Substitutions in a nanobody directed at an actinomycete cupin

A helical tyrosine stood out among the leucines, methionines and prolines of the site on the target, a quercetin dioxygenase-like cupin family protein from Actinomycetes. The binder was a 124-residue nanobody. All structures and binding effects described here were computed, and none was measured.

Target sequence: MDIELVTAADGELIDNGLLQIRIIEDGSNTGHRLGITEVRLGPAAAGPPQHLHRSHEETFYVVSGRVRFTSGQRHADLTAGGLVTAPIGVPHTFANPDTERGAVLLVTYTPDRYIGYFRDMARLDCGVDGLHESAYLELMSRYDTEPFPPR

Starting nanobody: QVQLQESGGGLVQAGGSLRLSCAASEHTSDIYAVGWFRQAPGKEREFVAAIMLWIGMTYYADSVKGRFTISRDNAKRTQYLQMSSLKPEDTAVYYCAALEGFFPARLSEAKGYWGQGTQVTVSS

Predicted structure:
Amino acid sequence: MDIELVTAADGELIDNGLLQIRIIEDGSNTGHRLGITEVRLGPAAAGPPQHLHRSHEETFYVVSGRVRFTSGQRHADLTAGGLVTAPIGVPHTFANPDTERGAVLLVTYTPDRYIGYFRDMARLDCGVDGLHESAYLELMSRYDTEPFPPR
Amino acid sequence: QVQLQESGGGLVQAGGSLRLSCAASEHTSDIYAVGWFRQAPGKEREFVAAIMLWIGMTYYADSVKGRFTISRDNAKRTQYLQMSSLKPEDTAVYYCAALEGFFPARLSEAKGYWGQGTQVTVSS
Repeated sequence: MDIELVTAADGELIDNGLLQIRIIEDGSNTGHRLGITEVRLGPAAAGPPQHLHRSHEETFYVVSGRVRFTSGQRHADLTAGGLVTAPIGVPHTFANPDTERGAVLLVTYTPDRYIGYFRDMARLDCGVDGLHESAYLELMSRYDTEPFPPR
Repeated sequence: QVQLQESGGGLVQAGGSLRLSCAASEHTSDIYAVGWFRQAPGKEREFVAAIMLWIGMTYYADSVKGRFTISRDNAKRTQYLQMSSLKPEDTAVYYCAALEGFFPARLSEAKGYWGQGTQVTVSS
């Protein structure tokens, strides 16, 4: 069997109440060329602090709901069928501006390495004074990812 | 500008509980964490608790760990601090915070928006 099947009930789930990410393809089936996640944003959910990547591109396909994408000072809201591409070096973040309804994104990563960020983030055991910057920044740096604006 | 309004402070006996609330006047896309700080008379403002909005991780000062719980309702733009097993040492003005940008090396140096504060007094 050469194809790999992941149903809606399958995938590696990272869910801590506010963050809901399902890893659909971690790159192991694509020769490490492509990773894919599903990101679920609850009503009014925030995304990550604005950032950029030096080693991979991302695409964000809106499966359902409304998602606000921000790059620098500019933003746009997209609904189902919309796509945002975050090229290497381009700052971005996203959020769900809708206070009543959730949203769902399908996100691709080329290449797949950044999938490891979500696994490491889920295991991050942060002390109050130590983590929040140093360990989090170290984690970002491990995946060639930088805060925006620069520190 | 974003305005933060605390509520729920008051006088309580040692061992008691209080629940603080803090609501934001509007949504802001540059907030990465929300939290609580406190300041006792003659002391500097100190970190109490925070929750990161993206990853949902919570942080607590050692002095309150196990007794205080922070939570967040994003739809209402409101964070809560459930305080249990209160001690006289917890007496302070409690400030809610919405932390913008990437936070500094220490949460005590974080930049953001601050509420006006609510007094919590714990009698022995």

Numbering is sequential along each chain and follows no antibody scheme. The tyrosine, target Y136, initially met binder M52 in CDR2 and F102 in CDR3. Each variant was built on and compared with the best design so far, termed the template.

The first variant combined L53M in CDR2 with R106Y in CDR3. L53 had rested on target A46, while R106 grazed target D129, H132 and E133. Against the template, the variant was predicted to bind far more weakly. It could not be placed reliably, leaving no contacts to explain the loss.

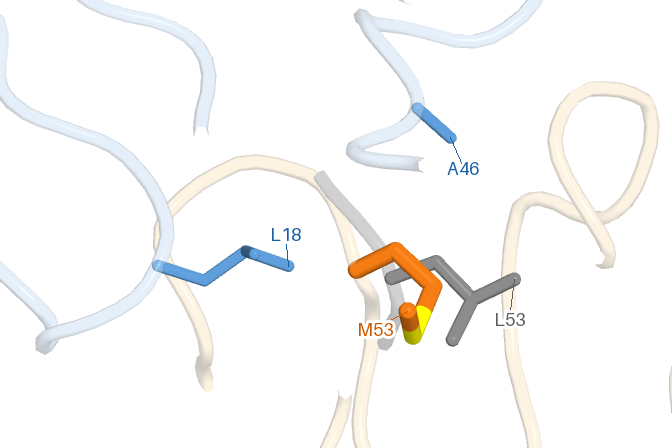
Binder L53M near target L18 and A46, with the old side chain gray, the new one orange and target residues blue. Only one of the repeated predictions is pictured each time, with dashes for its possible hydrogen bonds; the description keeps to bonds found in a majority of the models.

Y32N in CDR1 and M57I in CDR2 replaced residues touching target P49 and L124, respectively. The variant showed improved predicted binding and became the template. N32 still met P49, while I57 reached target C126 as well as L124. Branched isoleucine may have fitted this nonpolar patch better, although neither substitution was tested alone.

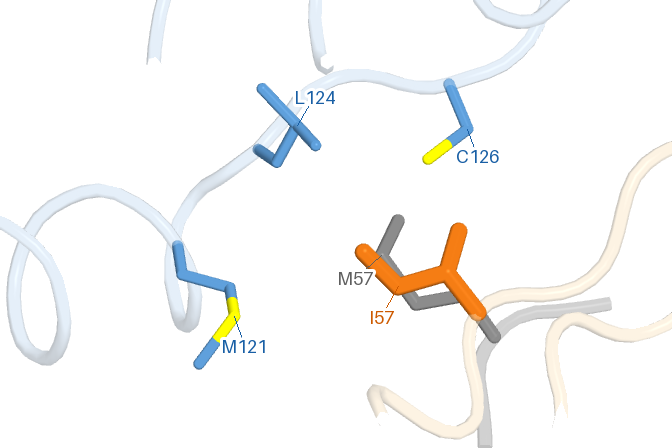
Binder M57I beside target M121, L124 and C126.

Next came I51V and F102V. I51 had contacted target L18, and F102 had lain against target P49, Y136, L137, M140 and P147. Incorporating the pair greatly reduced predicted affinity. The pose shifted, V51 lost steady contact and V102 only brushed P49. Despite a new hydrogen bond from binder W54 to target Y136, the smaller side chains probably left too much nonpolar surface uncovered.

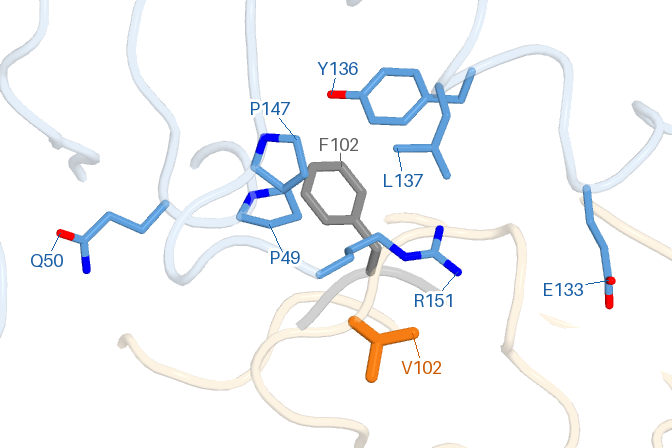
Binder F102V with target P49, Y136, L137 and P147.

I51L revisited the contact with target L18, together with G56P at a glycine that skimmed target N16 and L18. The computed verdict was an impaired binder. L51 met both residues, and P56 reached target I14, D15, N16, L19, I21 and M121. However, the nanobody moved, separating its N32, M52 and L53 from target P49, Y136 and A46, which may have outweighed the gains.

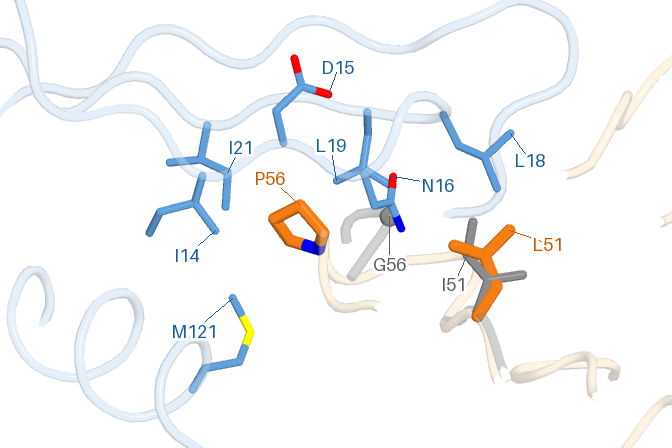
Binder G56P and I51L near target N16, L18, L19 and M121, with the old binder superposed on the new pose.

S29L altered a CDR1 residue without steady target contact, and I55G one that touched target M121 and Y136 and hydrogen-bonded through its backbone to target N16. This variant outperformed the template in predicted binding and replaced it. L29 met target R68 and P97, G55 kept the N16 bond and added a backbone-to-backbone bond with target L18, and binder I57 took up M121 and Y136. Either the added leucine surface or a closer backbone approach at glycine could have helped.

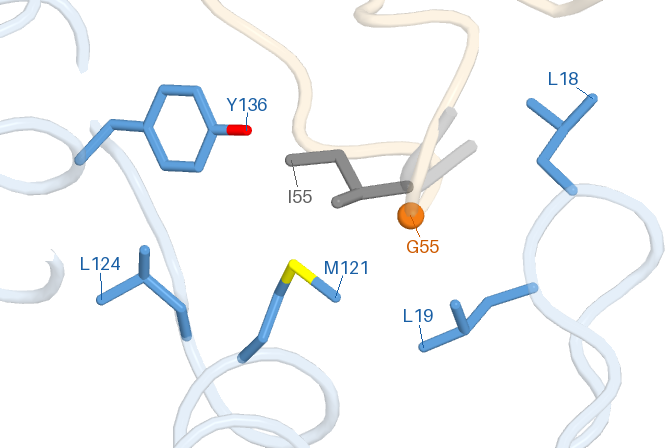
Binder I55G with target L18, M121 and Y136.

L29I and L53K changed the leucine on target R68 and P97 and the one on target A46. Relative to the template, predicted binding was much weaker. No dependable pose emerged. Both variants replacing L53 had fared badly, suggesting a preference for leucine, but each carried a second substitution.

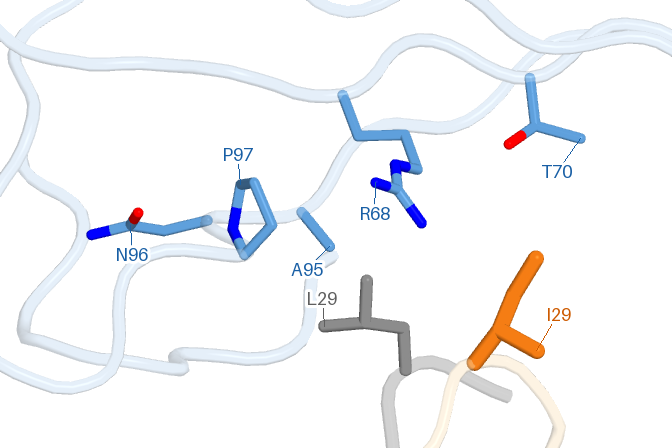
Binder L29I near target R68 and P97, with the variant superposed on the earlier pose.

W54F was paired with I57K. W54 had occupied a pocket of target L19, V39, G47, P48 and F94, while I57 met target M121, L124 and Y136. The variant showed sharply reduced predicted binding, and its placement was uncertain. A smaller ring and a charge on a nonpolar patch were both plausible causes.

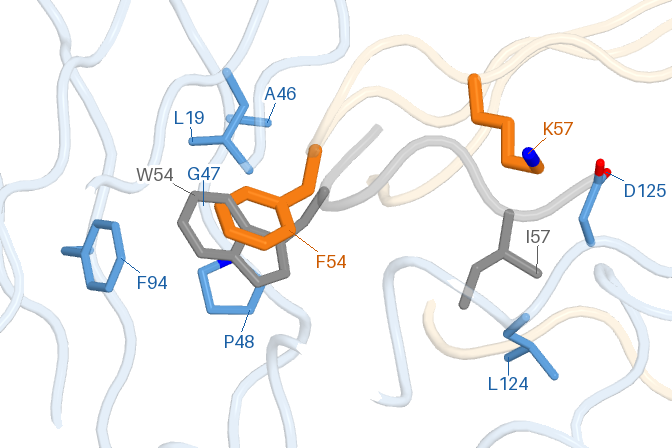
Binder W54F and I57K with target L19, P48, F94 and L124.

The same pocket substitution, W54F, was then combined with T58I, at a threonine that grazed target C126. Incorporating both lowered predicted affinity greatly. I58 settled against C126. F54 retained target L19, G47 and P48 and touched M121, but missed V39 and F94, suggesting an underfilled pocket. Binder I51, G55 and R72 also lost their interactions with target L18.

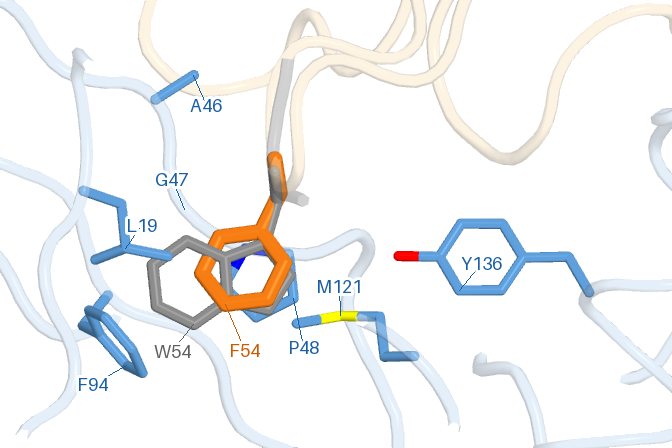
Binder W54F with target L19, P48, F94 and M121.

W54D placed aspartate at the pocket position, while A105S changed a CDR3 alanine lightly touching target L131, H132 and E133. The prediction was a severely impaired binder, with no trustworthy pose. Burying a carboxylate among nonpolar residues would probably be costly, though its effect was not isolated.

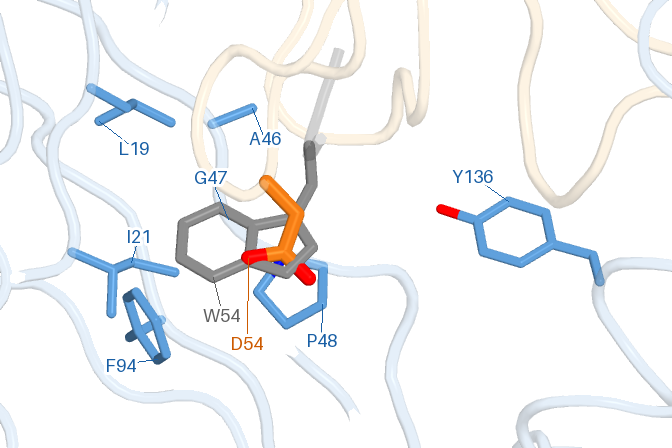
Binder W54D with target L19, I21, P48 and F94.

W54V exchanged the pocket tryptophan for valine, and Y59R replaced a CDR2 tyrosine lying against target C126 and E133. This variant fell far short of the template in predicted binding. Its position was unresolved, but valine, although hydrophobic, presumably could not span the space occupied by an indole ring.

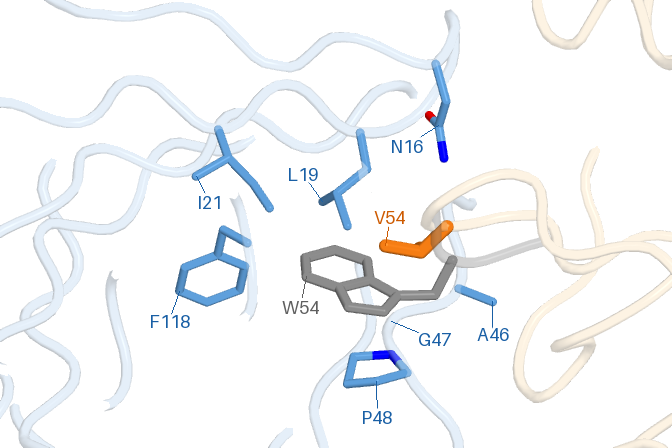
Binder W54V with target L19, I21, P48 and F118.

M52R and G55P followed. M52 had contacted target P49 and Y136, and G55 had bonded to target N16 and L18. Compared with the template, the variant was predicted to bind more weakly. R52 merely brushed target L131, while P55 kept the N16 bond and met target M121 but lost the L18 bond. Arginine may have suited the nonpolar surface poorly, and proline, rigid and lacking an amide hydrogen, may have hindered backbone pairing.

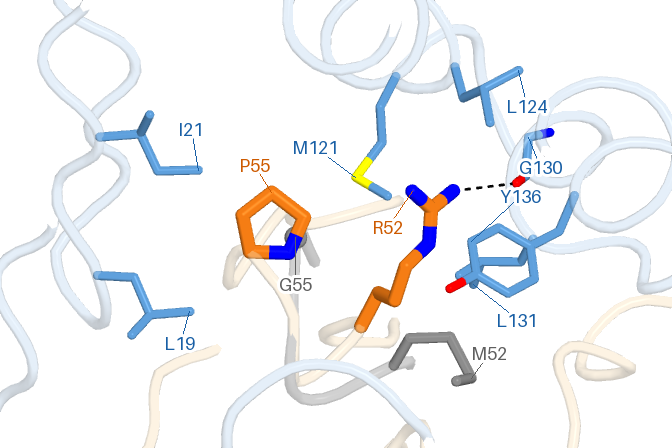
Binder G55P and M52R with target M121, L131 and Y136.

W54F and G55P together altered the pocket residue and its backbone-bonded neighbor. The variant showed greatly reduced computed binding. No reliable complex was obtained, but the result agreed with the earlier variants containing either substitution.

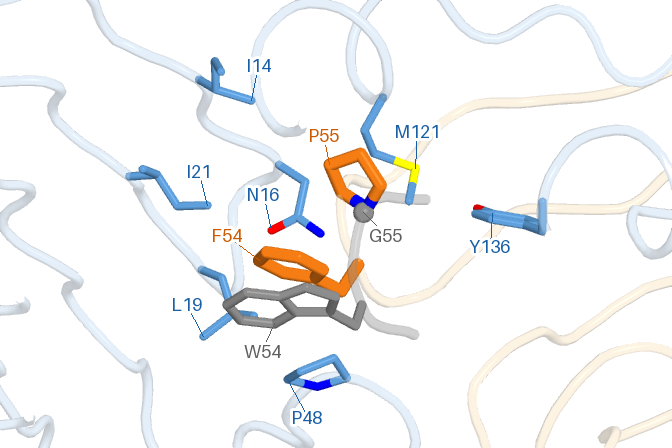
Binder W54F and G55P with target N16, L19, P48 and M121.

Y59Q removed the ring on target C126 and E133, and G101A changed a CDR3 glycine that skimmed target P49. Incorporating them reduced predicted affinity. Q59 met target L131 instead, and A101 barely reached E133. Binder L29 lost target R68 and binder F102 lost target M140, so the cost may have been spread across the interface.

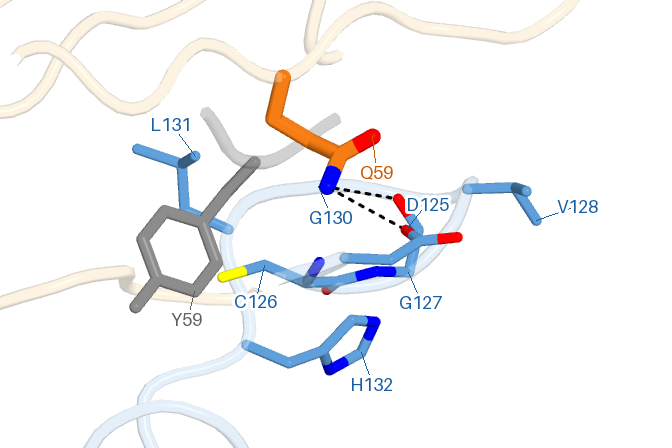
Binder Y59Q beside target C126, V128 and L131.

G55L and I57V replaced the glycine bonded to target N16 and L18 and the isoleucine on target M121, L124 and Y136. The modelled result was a poorer binder. L55 touched target I21 and M121 but lacked both hydrogen bonds, and V57 kept only M121. Added bulk at position 55 apparently did not repay these losses.

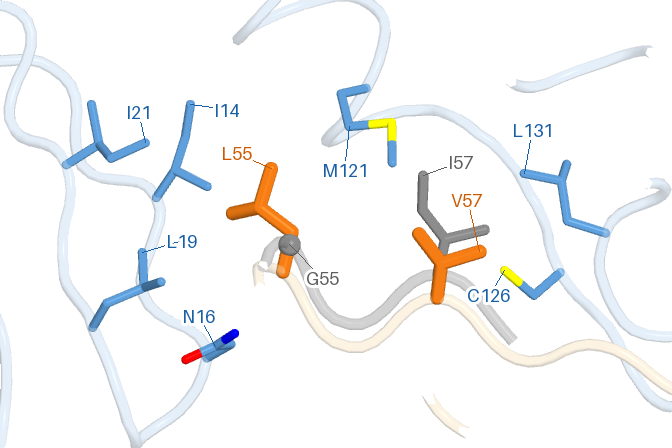
Binder G55L and I57V with target N16, I21 and M121.

F102W enlarged the ring on target P49, Y136, L137, M140 and P147, and A105S again replaced the alanine near target L131, H132 and E133. This variant surpassed the template in predicted binding and was kept. W102 gained target H51 and gave up L137, which binder F103 now met along with Y136. S105 formed backbone and side-chain hydrogen bonds to E133. The broader ring, the new bonds or both may have contributed; the earlier loss with A105S probably reflected W54D.

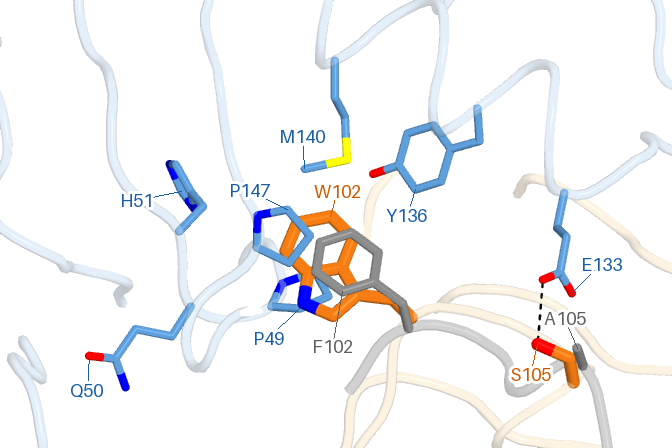
Binder F102W and A105S with target P49, H51, E133 and Y136.

This design, carrying S29L, Y32N, I55G, M57I, F102W and A105S, was the best overall. Its interface was modelled with confidence, and it was predicted to bind far better than the starting nanobody.

Final sequence: QVQLQESGGGLVQAGGSLRLSCAASEHTLDINAVGWFRQAPGKEREFVAAIMLWGGITYYADSVKGRFTISRDNAKRTQYLQMSSLKPEDTAVYYCAALEGWFPSRLSEAKGYWGQGTQVTVSS

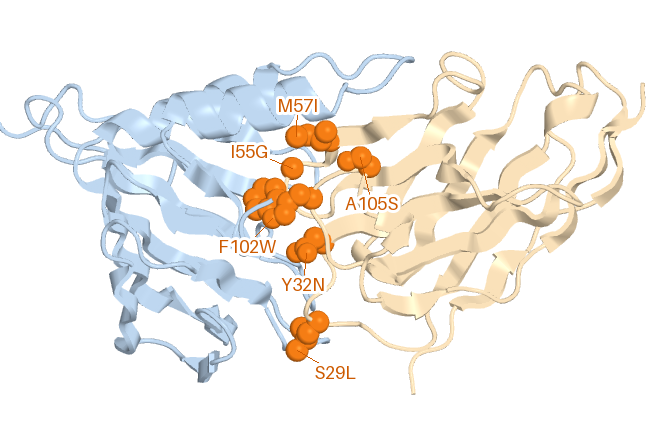
The final complex, with the target pale blue, the binder pale orange and side chains differing from the start as orange spheres.

Taken together, the predictions favored large aromatic anchors at binder positions 54 and 102: tryptophan in the pocket of target L19, V39, P48 and F94, and a broad ring against target P49, Y136 and M140. They also favored glycine at 55 for backbone bonding to target N16 and L18, isoleucine at 57 against target M121 and L124, leucine at 29 against target R68 and P97, and serine at 105 beside target E133, with binder I51, M52, L53 and Y59 retained. They disfavored smaller anchors, new charges in CDR2, proline at 55 or 56, and bulk at 55. Because substitutions were always paired, these individual preferences remained inferences.